Designing a minibinder against a Neisseriaceae HMA domain-containing protein

The target was an HMA domain-containing protein from Neisseriaceae.

Target sequence: MSQSKMTITGLSNKADADKVAENTASVVGVKFVNVNYEQGFAIITHGDDFDAEAFKAAVNNLGFTAA

Starting minibinder, 94 residues: QSFEEEFKEFFKDLEKKDLEDEEKALFIFTKIAQLMKEFPDEEEEIAEFLKEFFKEHPEVKRILKKNIGELEKQAKQQDSLVKAFEELEKILNQ

Folding the sequences together gives this model.
């Protein structure tokens, strides 16, 4: 079980952070997503099978940008 | 794997990282929140474990208390973090 930190741009408010956390929870390997909209990052608790590209795609589909 | 084994493995890995105290606090808080979500029937047991862990690692307790304001700000930004923050705050004040 590992943690990764990703930059997320385009987040404006708490609703955006909740949206990211809720819509990325089903990505392969994701166990928990902690989103900070003010500083623009997520801390992701995940297994070894974590699909980082799928996570980024889910964020992008919401209208934000993950890097 | 139990939540205790999982937290202890996480902490060993965290200690190897070259992180500032503020970022360590965020990683530890995120782990606590994840454990409470993954083991919802063991909330009381998790709280007791963390109380003993902080007694054995007073530097970790100190880092968390020093950064409690930032953790509160983080919890307010995401609904799923609120419960974990409230439990952590209770544990740190005991």
């Amino acid at each position: 079980m590992s943690q990764s930190k990703m930059t997320i741009t385009g987040l404006s408010n708490k609703a955006d952070a909740d949206k990211v956390a809720e819509n990325t929870a089903s990505v392969v390997g994701v166990k928990f997503v902690n989103v900070n909209y003010e500083q623009g990052f997520a801390i992701i608790t995940h297994g070894d099978d974590f699909d980082a590209e799928a996570f980024k795609a889910a964020v992008n589909n919401l209208g934000f940008t993950a890097a | 794997q139990s939540f205790e084994e999982e937290f202890k493995e996480f902490f060993k890995d965290l200690e190897k990282k070259d992180l500032e105290d503020e970022e360590k606090a965020l990683f530890i808080f995120t782990k606590i929140a994840q454990l409470m979500k993954e083991f919802p029937d063991e909330e009381e047991e998790i709280a007791e474990f963390l109380k003993e862990f902080f007694k054995e690692h007073p530097e970790v307790k100190r880092i968390l208390k020093k950064n409690i304001g930032e953790l509160e700000k983080q919890a307010k930004q995401q609904d799923s973090l609120v419960k974990a923050f409230e439990e952590l705050e209770k544990i740190l004040n005991q």

All structures and effects on binding described here were computed, and none was measured in an experiment.

The first round tried K37L, and predicted affinity stayed about the same. Binder Lys37, in helix 2, had rested against the target's Phe32, and leucine did likewise. The aromatic ring probably needed only some aliphatic carbon beside it, which the stem of a lysine supplies as well as a leucine does. The starting design remained the current lead.

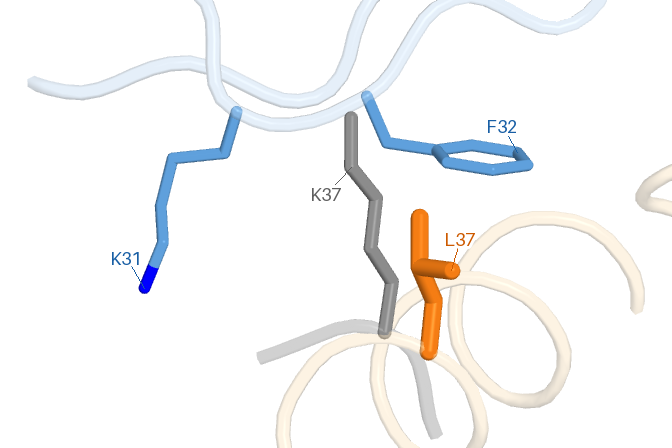
K37L beside target Lys31 and Phe32, with the old side chain in gray, the new one in orange and the target's residues in blue. Each close-up shows one of several predicted models, with close polar atoms joined by dashes; only those that persist from model to model count as bonds in the text.

Round two combined T30I, Q78R and L81S, and the modelled interaction became much weaker. In helix 2, Thr30 had sat against the target's Phe32, Asn34 and Ile43 and hydrogen bonded to Asn34. The binder's loop residue Gln78 had touched target Ala21 and bonded to the backbone of Val33 and Val35, while Leu81 in helix 5 had covered target Phe32 and Asn34. The variant could not be placed reliably on the target, so there were no new contacts to compare. Removing a hydroxyl, adding a bulky charge and shrinking a hydrophobic side chain could each have contributed. All three edits were dropped.

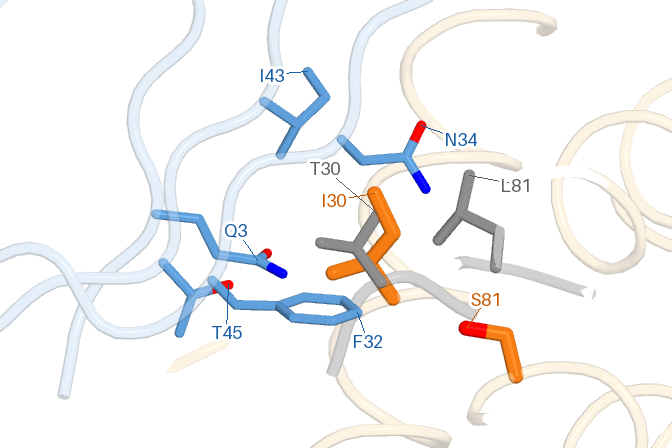
T30I and L81S with target Gln3, Phe32, Asn34, Ile43 and Thr45.

K76R, in round three, made no real difference to predicted binding. Lysine and arginine at this helix 4 position both merely grazed the target's Lys14, so the swap preserved the charge at a site with little part in the interface. The current lead kept its lysine.

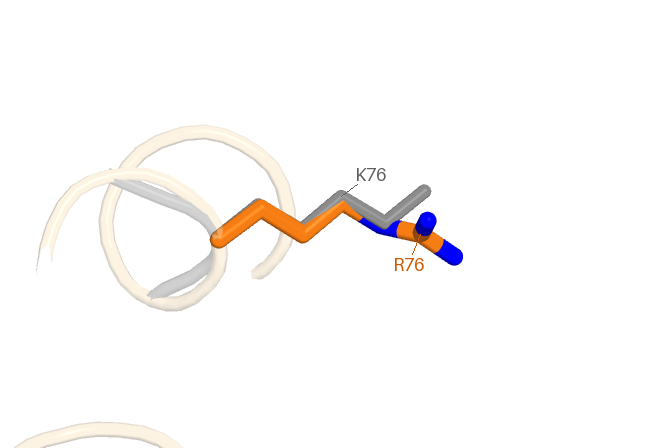
K76R, with no target residue near enough to be drawn.

In round four, F27R was predicted to strengthen binding. Phe27 in helix 2 had lain against the target's Gln3 and Ile43, with a backbone hydrogen bond to Gln3. Arginine preserved both interactions with Gln3 but lost Ile43 in this model, so no new contact accounted for the gain. A long side chain with a polar tip may simply have suited the neighborhood of a glutamine better than an aromatic ring did. This variant became the current lead.

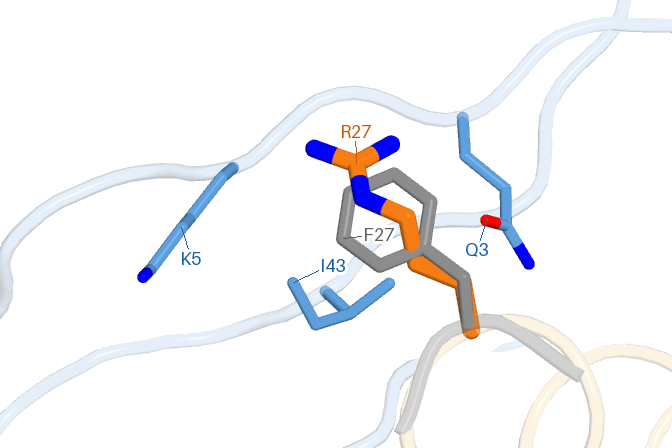
F27R with target Gln3, Lys5 and Ile43.

Round five brought K31M, Q34Y and A84V together, and predicted affinity rose. In helix 2, the binder's Lys31 had only brushed target Met1, Gln3 and Thr45, whereas methionine settled against Met1. The neighboring Tyr34 retained the old glutamine's contacts with target Lys31, Phe32 and Thr45 and also reached Met1. Position 84, in helix 5, had no lasting contact with the target either way.

Elsewhere, binder Gln77 gained hydrogen bonds to target Glu38, while Lys73 lost its salt bridge to that residue. Binder Ser80 also came away from target Phe32, and Leu81 from Asn34. Better nonpolar cover for the target's Met1 was a plausible source of the gain, though no single edit could be credited. All three were carried forward.

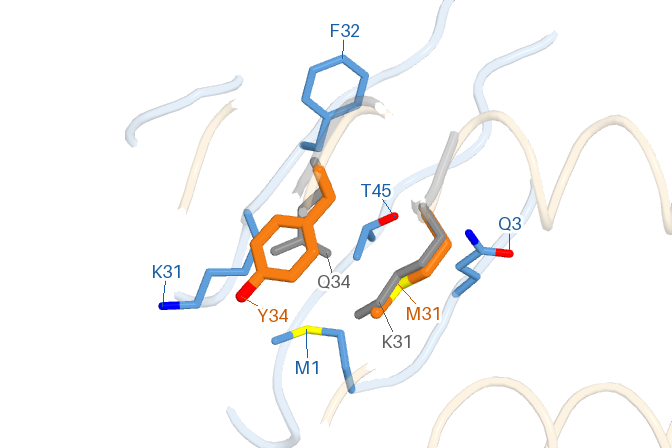
Q34Y and K31M with target Met1, Gln3, Lys31, Phe32 and Thr45.

With Y34E in round six, the modelled interaction got weaker. Glutamate still lay against the target's Lys31, Phe32 and Thr45, but it no longer reached Met1 and made no salt bridge with the lysine. Binder Thr30 also lost its contact with target Phe32, and Gln77 a hydrogen bond to Glu38. Since neither glutamine nor glutamate spanned this patch as tyrosine did, the broad ring seemed to be the useful feature. Tyr34 stayed.

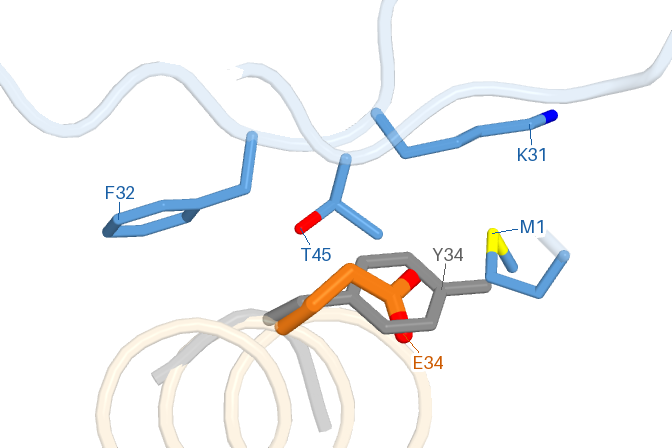
Y34E with target Met1, Lys31, Phe32 and Thr45.

Round seven tested F10M, E23L and Q78V, which together left predicted affinity essentially unchanged. In helix 1, Phe10 had touched the target's Gln3, and methionine touched Met1 instead. In helix 2, Leu23 replaced a salt bridge to target Lys5 with simple packing against it. Val78 gave up the glutamine's hydrogen bonds to the backbone of target Val33 and Val35, barely reaching Lys14 and Val35.

Around these edits, binder Met31 shifted from target Met1 to Gln3, and Arg27 stopped packing against Gln3. Binder Lys73 recovered its salt bridge with target Glu38 as Gln77 lost its bond to that residue's backbone. Gains and losses may have cancelled, and the current lead was retained.

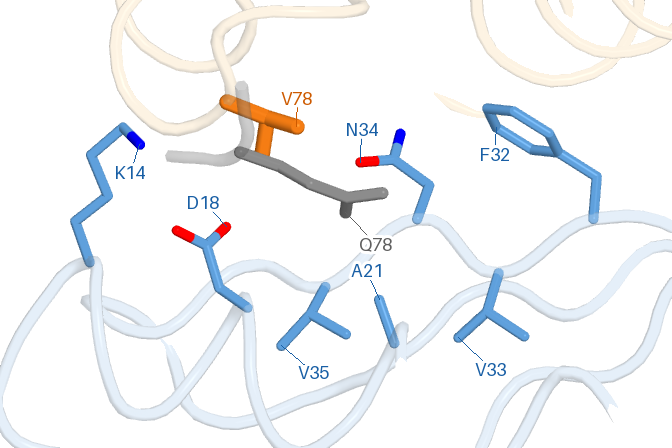
Q78V with target Lys14, Asp18, Ala21 and the stretch from Phe32 to Val35.

Q78N and V82Q followed in round eight, and the modelled interaction got stronger. The shorter Asn78 lost the hydrogen bonds to the backbone of target Val33 and Val35 and only skimmed Lys14 and Asp18. Position 82, in helix 5, made no persistent target contact as valine or glutamine. Binder Gln77 also lost its hydrogen bonds to target Glu38, and Asp79 its backbone bond to Asp18. These losses did not explain the improvement. The edits may have helped the binder's own structure where the loop entered helix 5, but that was conjecture. Both joined the current lead.

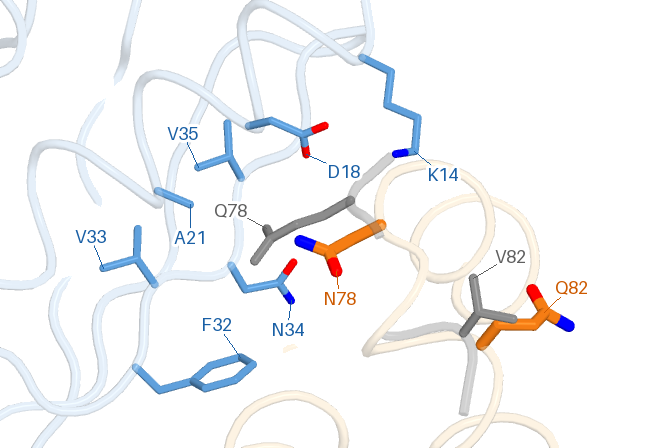
Q78N and V82Q with target Lys14, Asp18, Ala21 and Phe32 through Val35.

Round nine introduced E6Y, T30Q and L81N, and predicted affinity fell sharply. Tyr6 in helix 1 packed against the target's Met1, which glutamate had hardly touched. Gln30 kept the threonine's packing against target Phe32, Asn34 and Ile43, but traded the hydrogen bond to Asn34 for bonds to Thr45 and the Ile43 backbone. Asn81 scarcely reached target Phe32, where leucine had made a hydrophobic contact.

Binder Leu26 also lost target Phe41 and Ile43, and Gln74 no longer packed against Asn34. Perhaps the longer residue at 30 held the binder off the sheet, or the polar residue at 81 left Phe32 poorly covered. As in round two, both positions had changed together, so their effects could not be separated. Nothing was kept.

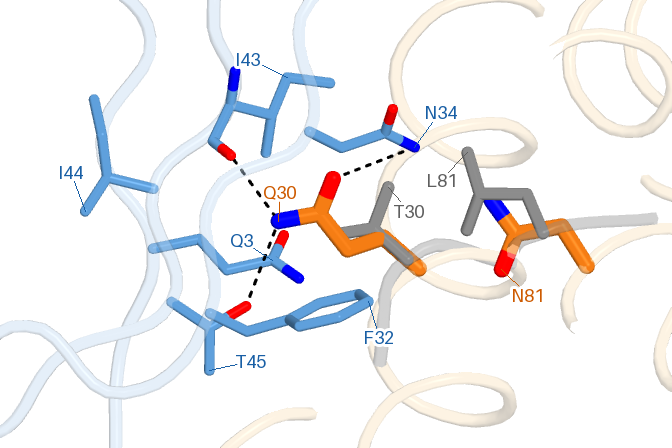
T30Q and L81N with target Gln3, Phe32, Asn34, Ile43 and Thr45.

In round ten, R27A was predicted to weaken binding greatly. In the current lead, Arg27 by then lay against both Gln3 and Ile43 of the target. Alanine preserved the backbone hydrogen bond to Gln3 but lost the packing against both. Binder Lys17 picked up a bond to the backbone of target Gln3, Thr30 gained contact with Gln3, and Gln77 bonded to Glu38, yet these did not compensate. As a lone edit, this was good evidence that the arginine side chain mattered, probably by covering a surface that a methyl group could not reach. Arg27 was retained.

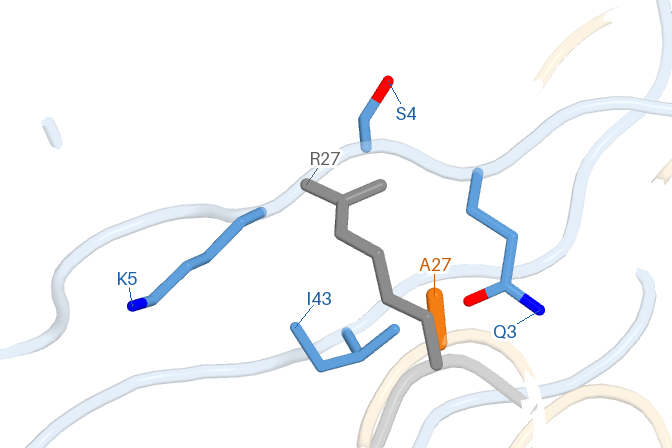
R27A with target Gln3, Ser4, Lys5 and Ile43.

Round eleven made R27M, E89L and I91E, and the modelled interaction weakened. Like alanine, Met27 kept the backbone bond to target Gln3 without packing against Gln3 or Ile43. Binder Lys17, Thr30 and Gln77 made the same new contacts as in round ten, while Gln74 lost its bond to the backbone of target Val35. Positions 89 and 91 in helix 5 had no steady contact with the target, although a charge in place of isoleucine could have disturbed the binder's fold. With that caveat, the result suggested that a long nonpolar chain was no substitute for arginine. The edits were discarded.

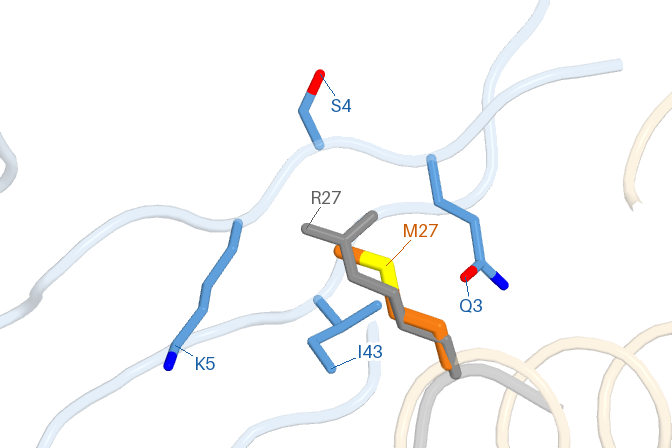
R27M with target Gln3, Ser4, Lys5 and Ile43.

Predicted affinity held level with K61R in round twelve. Neither residue at this helix 4 position engaged the target, and the positive charge was conserved, so there was little for the interface to respond to. The current lead did not change.

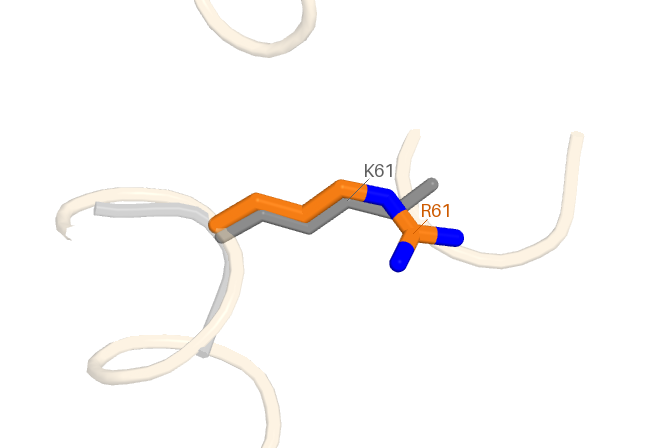
K61R, with no target residue within drawing range.

Round thirteen tried Q74L, with no appreciable effect on the modelled interaction. Gln74 in helix 4 had packed against and hydrogen bonded to the target's Asn34 and Asn36, and had also bonded to the Val35 backbone. Leucine kept only the packing against Asn36, and binder Arg27 slipped off target Ile43. The contacts alone would have suggested a loss. Exposed hydrogen bonds compete with water, however, so these may have been worth little on balance. Gln74 remained.

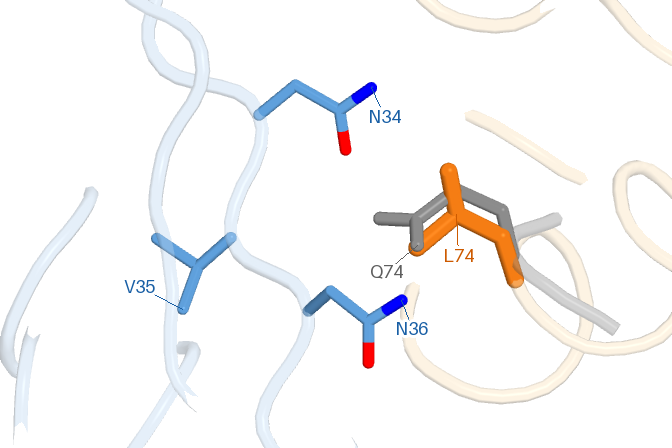
Q74L with target Asn34, Val35 and Asn36.

E6S, Q77N and N78T, in round fourteen, left predicted binding much as it was. Ser6, like glutamate, only grazed the target's Met1. In helix 4, Gln77 had lain against target Asn36 and Tyr37, hydrogen bonding to Asn36 and the Tyr37 backbone, whereas the shorter asparagine made only glancing contacts there and with Lys14 and Val35. Thr78 barely met target Lys14, much as asparagine had. This polar edge of the interface again appeared tolerant, and the edits were not adopted.

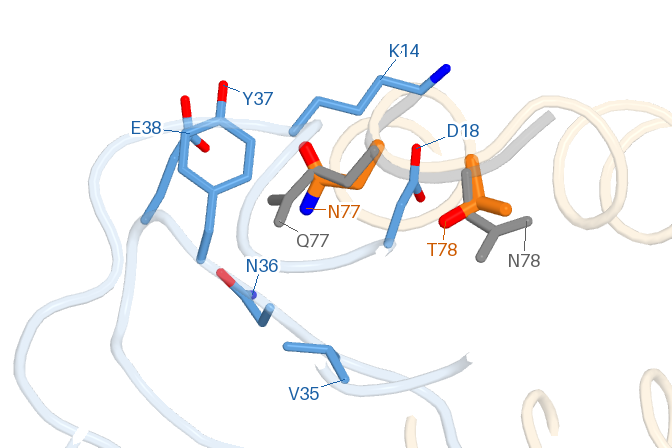
Q77N and N78T with target Lys14, Asp18, Val35, Asn36, Tyr37 and Glu38.

Round fifteen combined E45R, Q74L and D79P, and predicted affinity fell. The binder's position 45, in helix 3, stayed clear of the target. Leu74 again kept only its contact with target Asn36, which binder Gln77 stopped packing against. At the start of helix 5, Asp79 had formed a salt bridge with target Lys14, and proline could only rest against that lysine. Because Q74L alone had been neutral, the lost charge pair was a reasonable suspect, though proline's rigidity or the charge reversal at 45 could also have mattered. The current lead stood.

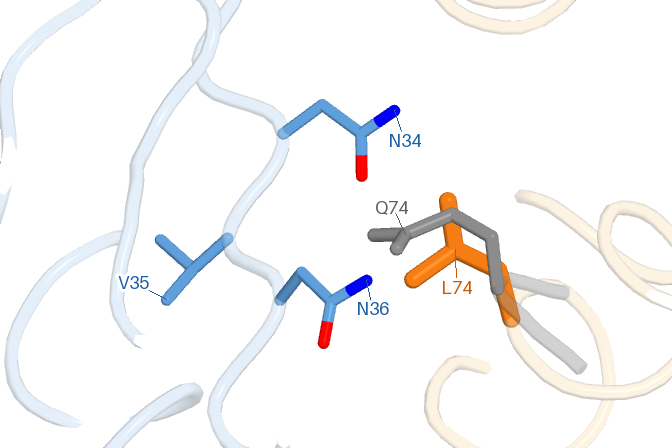
Q74L, one of this round's edits, with target Asn34, Val35 and Asn36.

In round sixteen, E6D, K8L and D13E, all in helix 1, were predicted to strengthen binding. Asp6 packed against the target's Met1, which the longer glutamate had only brushed. Position 8 had no stable target contact before or after, and Glu13 lost the aspartate's faint contacts with target Met1 and Ser2. Closer contact with Met1 may have helped, although Tyr6 had also made it in a variant that fared far worse. Leucine and glutamate both favor helices, so a steadier helix 1 was another possibility. All three edits entered the current lead.

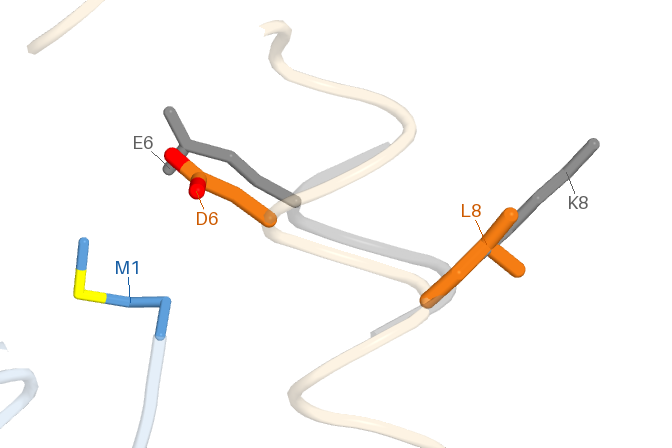
E6D and K8L with target Met1.

Round seventeen paired Q74L with L88R, and the modelled interaction got weaker. Leu74 lost the glutamine's hydrogen bonds and this time hardly touched even target Asn36. Position 88 in helix 5 made no regular target contact with either side chain. Binder Arg27 came off target Ile43, and Gln77 lost its packing against Asn36 and its bond to the Tyr37 backbone, while Ser80 gained contact with Phe32. Arg88 may have unsettled the binder's own packing, but Q74L had been neutral alone only in an earlier design, so the cause remained uncertain. Neither edit was kept.

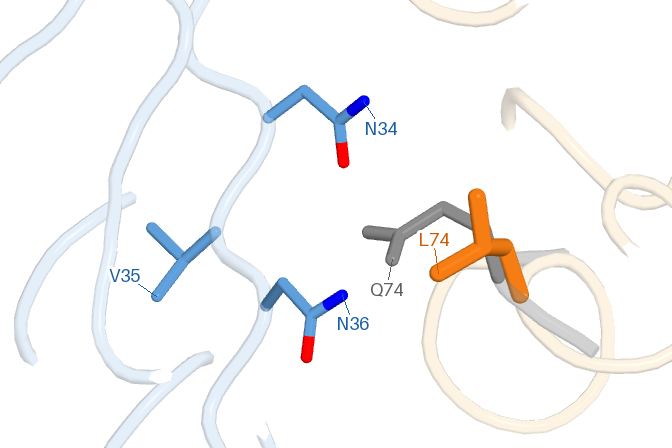
Q74L, from this pair of edits, with target Asn34, Val35 and Asn36.

The best design overall came from round sixteen and carried E6D, K8L, D13E, F27R, K31M, Q34Y, Q78N, V82Q and A84V. Its predicted binding was far stronger than that of the starting design, and its interface was modelled with confidence. In that model, binder Glu9 also hydrogen bonded to the backbone of target Met1, and Asn78 to the backbone of Val35.

Final sequence: QSFEEDFLEFFKELEKKDLEDEEKALRIFTMIAYLMKEFPDEEEEIAEFLKEFFKEHPEVKRILKKNIGELEKQAKQNDSLQKVFEELEKILNQ

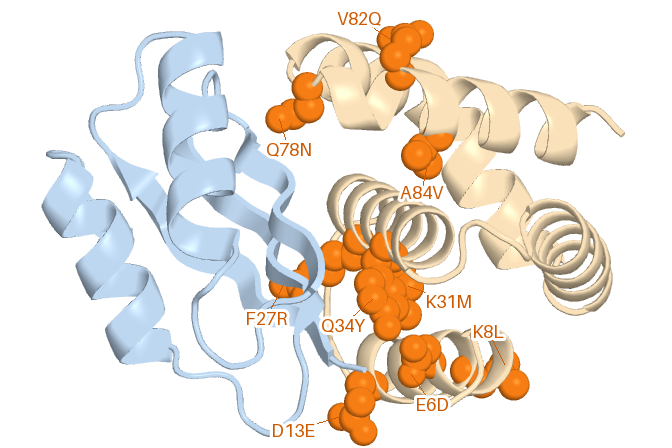
The final complex, with the target in pale blue, the binder in pale orange and the side chains that differ from the start as orange spheres.

The predictions favored a binder that laid helix 2 across the target's sheet and extended its cover to Met1. The clearest preferences were arginine at binder position 27, against target Gln3 and Ile43, and tyrosine at 34, spanning target Met1, Lys31, Phe32 and Thr45. Combined edits gave more tentative support to methionine at 31 and aspartate at 6 beside target Met1, a small hydroxyl-bearing threonine at 30 against target Asn34, leucine at 81 on target Phe32, and an acidic residue at 79 facing target Lys14. Binder Leu26 supplied hydrophobic cover for target Phe41 and Ile43 but was never varied.

The models were more forgiving at binder position 37 and at the polar positions 74, 77 and 78, where losing hydrogen bonds did not necessarily lower predicted affinity. They argued against trimming Arg27, putting an acid in place of Tyr34, or replacing Thr30 and Leu81 together. Less firmly, they also disfavored proline at 79 and charges in place of the binder's hydrophobic Leu88 and Ile91, even though those two positions made no steady contact with the target.